Fitting a helical minibinder to a DUF6916 domain

The surface this binder covers is a stretch of beta strands and their neighbouring loops on a DUF6916 domain-containing protein from Azospirillaceae. It mixes hydrophobic side chains with polar and charged ones. Every structure and outcome here is a prediction, and none rests on a binding measurement.

The target sequence: MLTYEAAKAVEGSAFTIQAGAGPTLPLTLVEVQLGRCRTPPPGLPQPFSLYLKGTPRVMCPQGTYVLENGTLGRLEVFVVPVGDDPETGEFLYQVIFN

The starting binder, 90 residues long: LSFFEDYIEDLEDPNYPIYERLAAIGNAVLFKIKRRLRKAKKKAKELEEKLGEIFYELAEKYADTKYSNEELAKEFYKKGEKIADKILNQ

Each variant is compared with the parent sequence, meaning the best design up to that point. The starting binder has no reliable predicted placement on the target.

1. What happens with I8V in the binder's helix 1 and Y77H in helix 4? Result: The variant ranks worse. Valine is one carbon shorter than isoleucine, and histidine is a smaller, more polar ring than tyrosine. Neither design docks reliably, so there are no contacts to explain the drop.

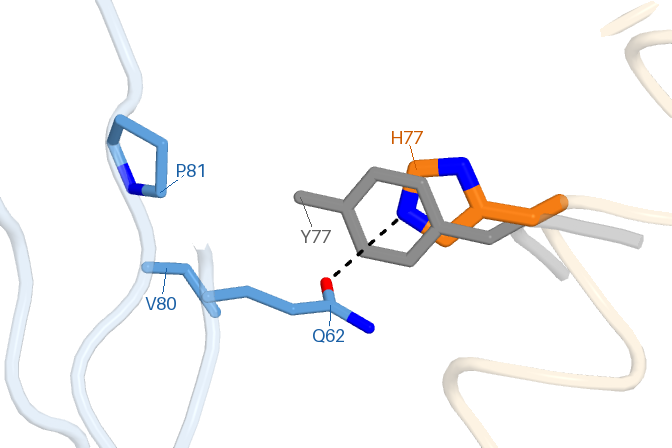
Y77H near target Q62, V80 and P81, with the old side chain in gray, the new one in orange and target residues in blue. In every panel, a dashed line is a polar contact in that particular model; only those that persist from model to model count as bonds in the text.

2. How does the binder fare with E20I in helix 2 and E70A in helix 4? Result: It ranks worse. Both changes replace an acid with a nonpolar side chain, and the placement stays uncertain.

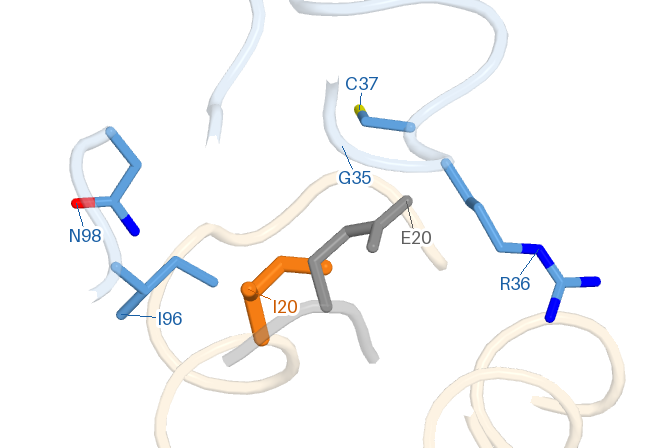
E20I with target G35, R36, C37, I96 and N98.

3. What about two aromatic rings, E5Y in helix 1 and N27F in helix 2? Result: This pair ranks below the parent sequence. Rings offer broad surfaces for packing, but no dependable interface appears.

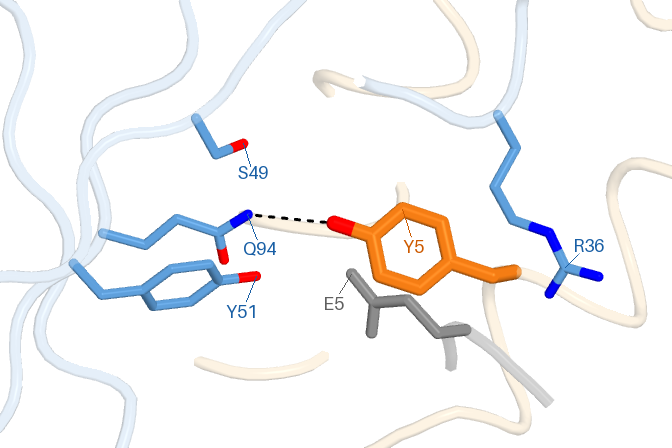
E5Y with target R36, S49, Y51 and Q94.

4. What comes of N15E, in the loop before helix 2, together with E20L? Result: The ranking is worse. The changes in effect move a negative charge from helix to loop, and the binder still has no settled position.

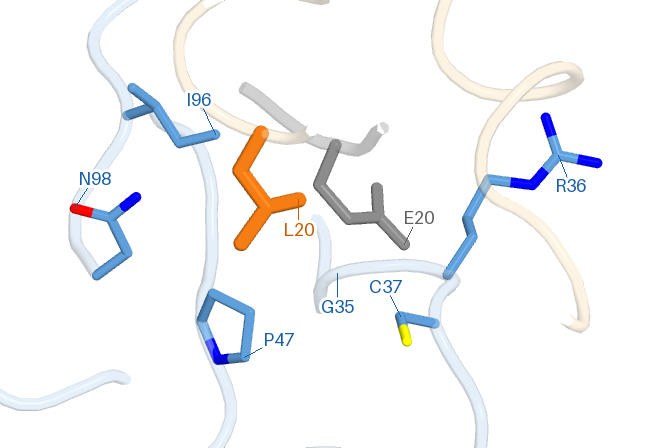
E20L with target R36, C37, P47 and I96.

5. How does helix 2 respond to E20T and A28I? Result: The variant ranks worse. Both new residues are beta-branched, which helices tend to disfavor, though without a trustworthy complex that is only a possible cause.

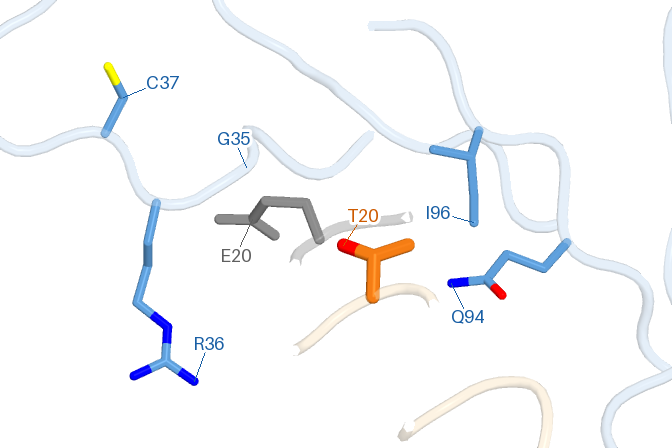
E20T with target R36, C37, Q94 and I96.

6. What do E9Q in helix 1 and E70M in helix 4 do? Result: Together they rank worse. They remove two negative charges while keeping similar side-chain lengths, and the docking remains unresolved.

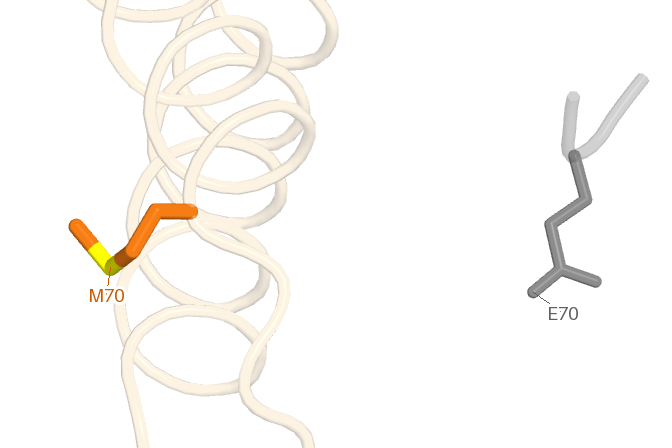
E70M, with the old binder overlaid on the new pose and no target residue near enough to draw.

7. What if F31L in helix 2 is paired with E70F in helix 4? Result: The parent sequence ranks better than this variant. One helix loses a phenyl ring and the other gains one, with no clear binding mode before or after.

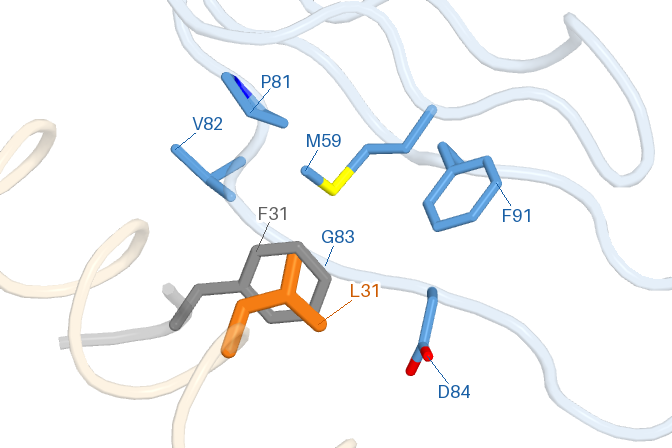
F31L with target M59, P81, V82 and F91.

8. Where do E9K and F31S leave the binder? Result: It ranks worse. A charge is reversed in helix 1 and a large hydrophobe becomes small and polar in helix 2, but no reliable contacts tell us which matters.

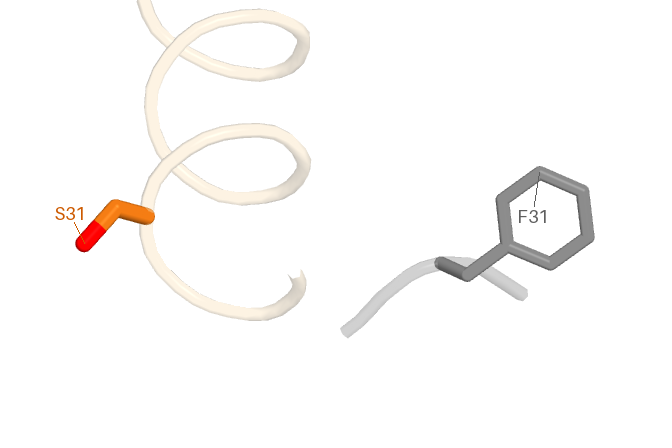
F31S, with the old binder overlaid on the new pose and no target residue within drawing range.

9. What is the effect of E5R with A28P? Result: Again the ranking is worse. Proline lacks the backbone NH that a helix needs and may distort helix 2, although the uncertain placement cannot separate this from the charge reversal.

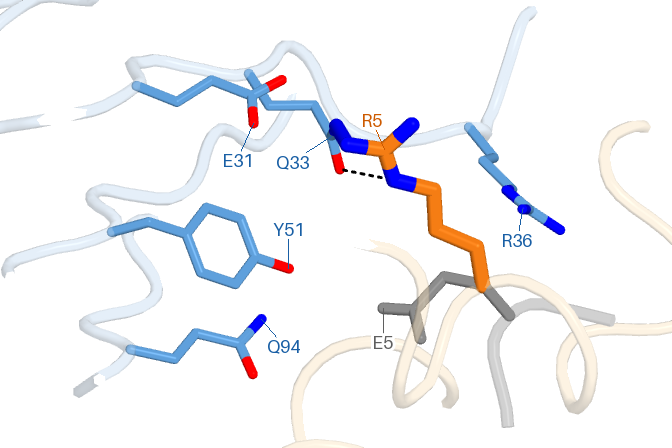
E5R with target E31, Q33, R36, Y51 and Q94.

10. How do F31W and E70Q compare with the parent sequence? Result: They rank worse. A larger ring in helix 2 and a neutral amide in helix 4 bring no convincing fit to the target.

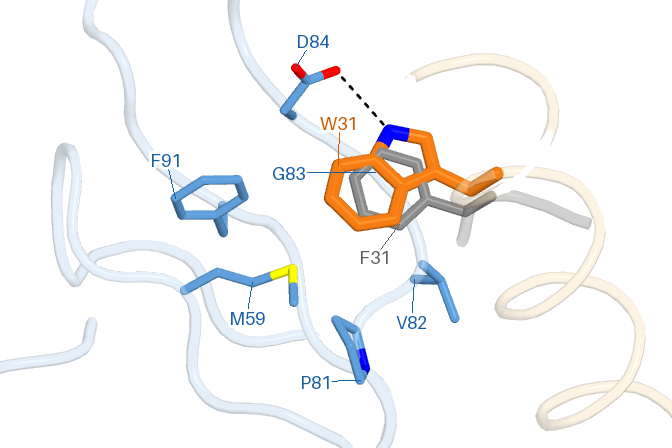
F31W with target M59, P81, V82, D84 and F91.

11. What follows from K32I in helix 2 and Y77D in helix 4? Result: A worse ranking. Losing a lysine and adding an aspartate makes the binder more negative, and its position remains in doubt.

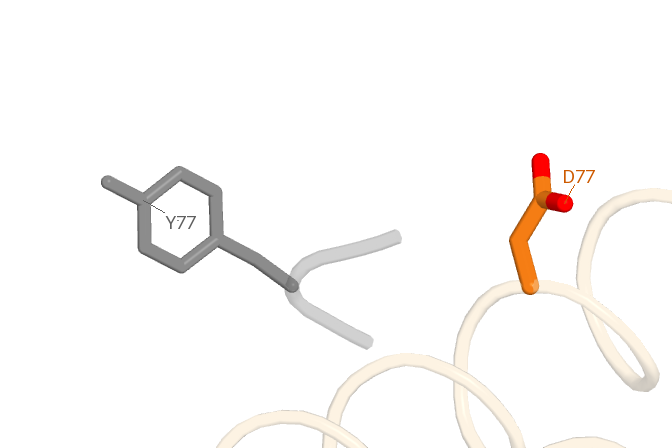
Y77D, with the old binder overlaid on the new pose and no target residue close enough to show.

12. How does I8L do alongside E70M? Result: This variant ranks worse. Leucine only rearranges the branching of isoleucine, while methionine replaces a charge. With no credible interface, the cause stays open, and the starting binder remains the parent sequence.

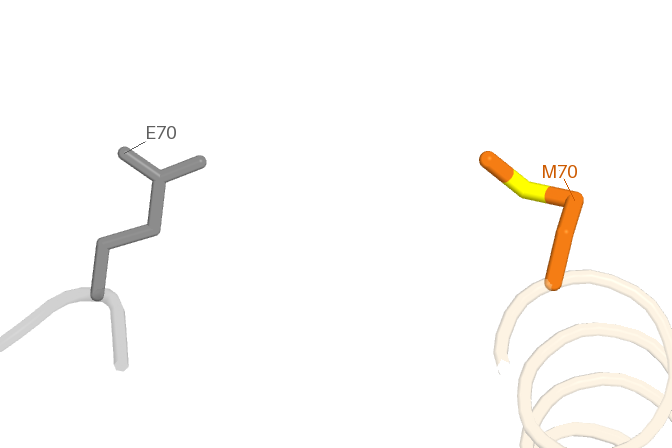
E70M, with the old binder overlaid on the new pose and no nearby target residue to draw.

13. What happens with S2D, near the binder's N terminus, and A28S in helix 2? Result: The variant ranks better. The binder now has a well-defined predicted position. Its D2 forms a salt bridge with target R36, while its S28 rests against target V80 and hydrogen bonds to the backbone of P81.

Neither old side chain could do the same, since serine has no charge and alanine has no hydroxyl. Either contact may help fix the binder in place, but the changes arrive together and neither can take sole credit. Both pass into the new parent sequence.

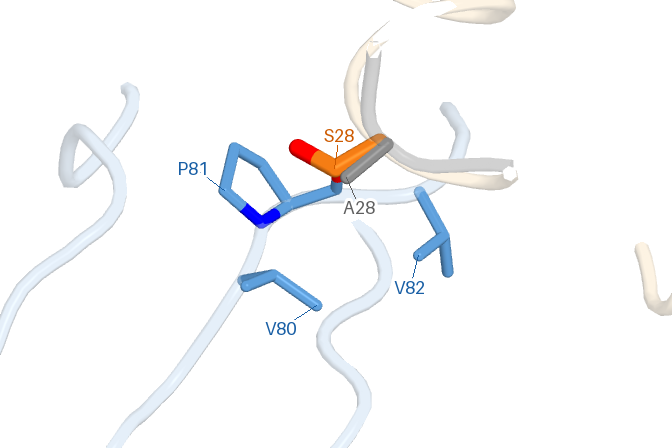
A28S with target V80, P81 and V82.

14. What do S28M in helix 2 and N69I in helix 4 make of this design? Result: It ranks far better. M28 gives up serine's hydrogen bond and instead lies against target Q62, V80 and P81. Binder position 69 touches target F78 before and after, but isoleucine offers that ring a nonpolar partner, plausibly a better match than an amide.

Elsewhere, binder D2, N15 and R21 gain hydrogen bonds to target Q33, the T39 backbone and N98, respectively. Binder A73 loses touch with F78, and binder Y77 with Q62. The gain may therefore reflect a wider adjustment of the interface. Both changes are carried forward.

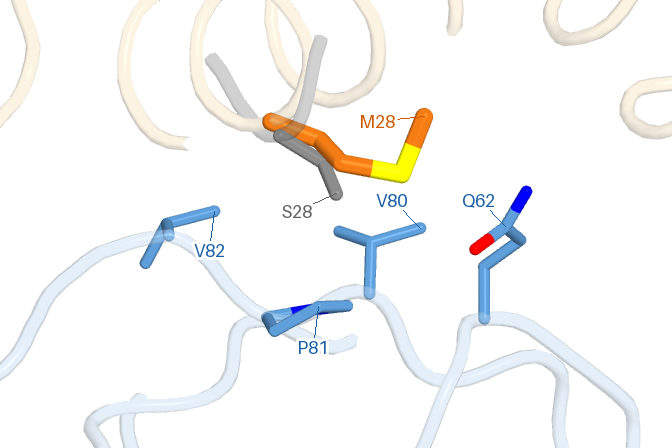
S28M with target Q62, V80, P81 and V82.

15. What about two tyrosines, D6Y in helix 1 and R21Y in helix 2? Result: The ranking is about the same. Binder D6 has a salt bridge with target R36, which Y6 replaces with a hydrogen bond and packing against the same arginine. Binder R21 both touches and hydrogen bonds to target N98; Y21 loses that bond but contacts I96 as well as N98.

Added packing may roughly offset the lost polar interactions, or one change may mask the other. The parent sequence stays as it is.

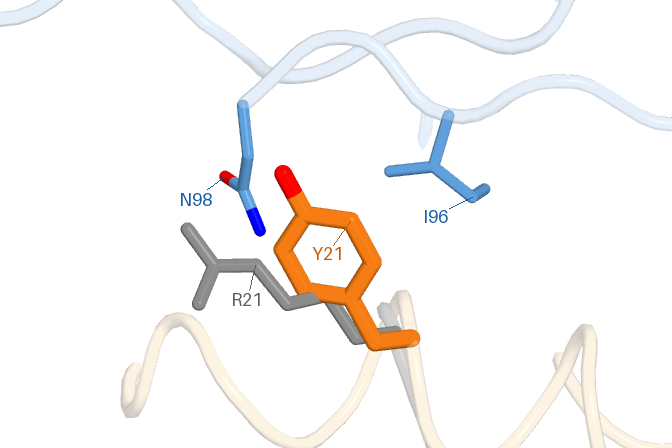
R21Y with target I96 and N98.

16. How do A24V and M28S, a turn apart on helix 2, work together? Result: They rank better. Valine meets the same target residues as alanine, Q94 and I96, and may fill the space against them more fully. S28 gives up methionine's broader packing, stays against V80 and recovers the hydrogen bond to the P81 backbone.

Binder R35 gains contact with target M59, binder E70 hydrogen bonds to T64, and binder A73 returns to F78. Meanwhile, binder N15 loses its bond to the T39 backbone and R21 no longer packs against N98. Methionine is evidently not required at position 28, though this pair cannot show that serine alone is better. This variant becomes the parent sequence.

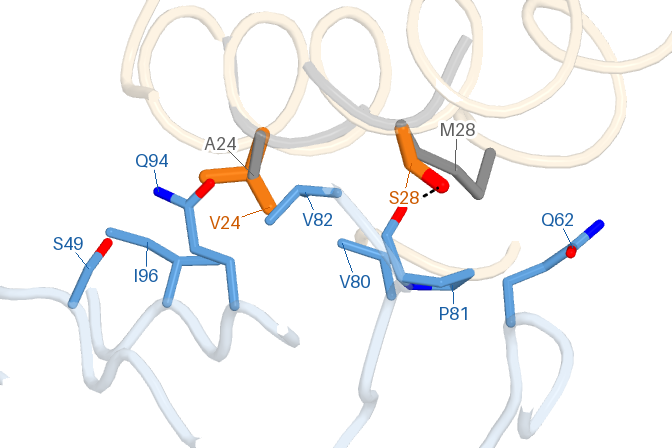
A24V and M28S with target Q62, V80, P81, Q94 and I96.

17. What is the outcome of S28A and R35E, both in helix 2? Result: The variant ranks far worse. The binder no longer docks reliably. Alanine removes the hydroxyl that bonds to the target's P81 backbone. Glutamate replaces an arginine whose long side chain lies against target M59 and F91, and it may also be repelled by the target's nearby D84. Either change or both could be responsible, and neither is kept.

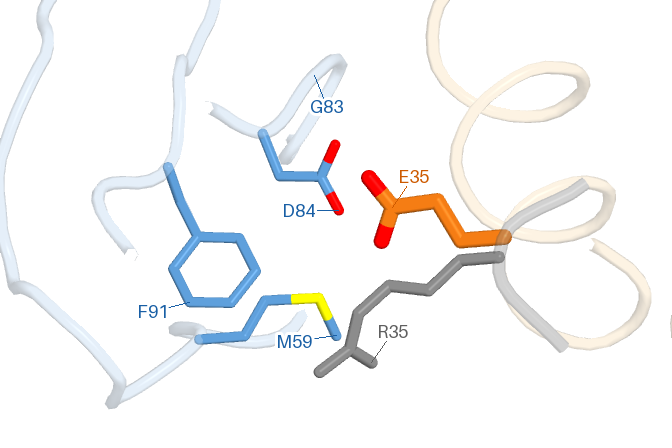
R35E, with the variant overlaid on the earlier design's pose, beside target M59, G83, D84 and F91.

The best design overall is variant 16, which carries S2D, A24V, A28S and N69I. It ranks far better than the start and has a confidently predicted interface.

The final sequence: LDFFEDYIEDLEDPNYPIYERLAVIGNSVLFKIKRRLRKAKKKAKELEEKLGEIFYELAEKYADTKYSIEELAKEFYKKGEKIADKILNQ

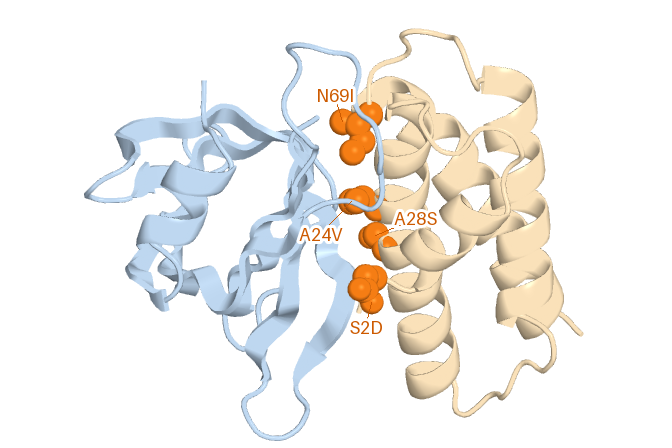
The final complex, with the target in pale blue, the binder in pale orange and the side chains that differ from the start as orange spheres.

What does this target want from a binder? The predictions favor acidic side chains facing target R36, where binder D2, D6 and E9 form salt bridges. Tyrosine at position 6 appears tolerable, at least alongside R21Y.

Helix 2 carries much of the interface. The predictions favor a compact hydrophobe at binder position 24, against target Q94 and I96, and either a hydrogen-bonding serine or a well-packed methionine at 28, beside V80 and P81. Binder F31 covers a patch that includes target M59, P81, V82 and F91, and binder E20 hydrogen bonds to the backbone of R36 and C37. Changes at 20 and 31 were tried only in pairs and without reliable docking, so the case for keeping those residues rests mainly on the final model.

Further along, binder R35 lies against target M59 and F91, and binder R38 pairs with D84. On helix 4, the favored arrangement puts nonpolar I69 and A73 against target F78, with E70 bonding to T64. The clearest thing to avoid is combining alanine at 28 with glutamate at 35, which costs the binder its predicted place on the target.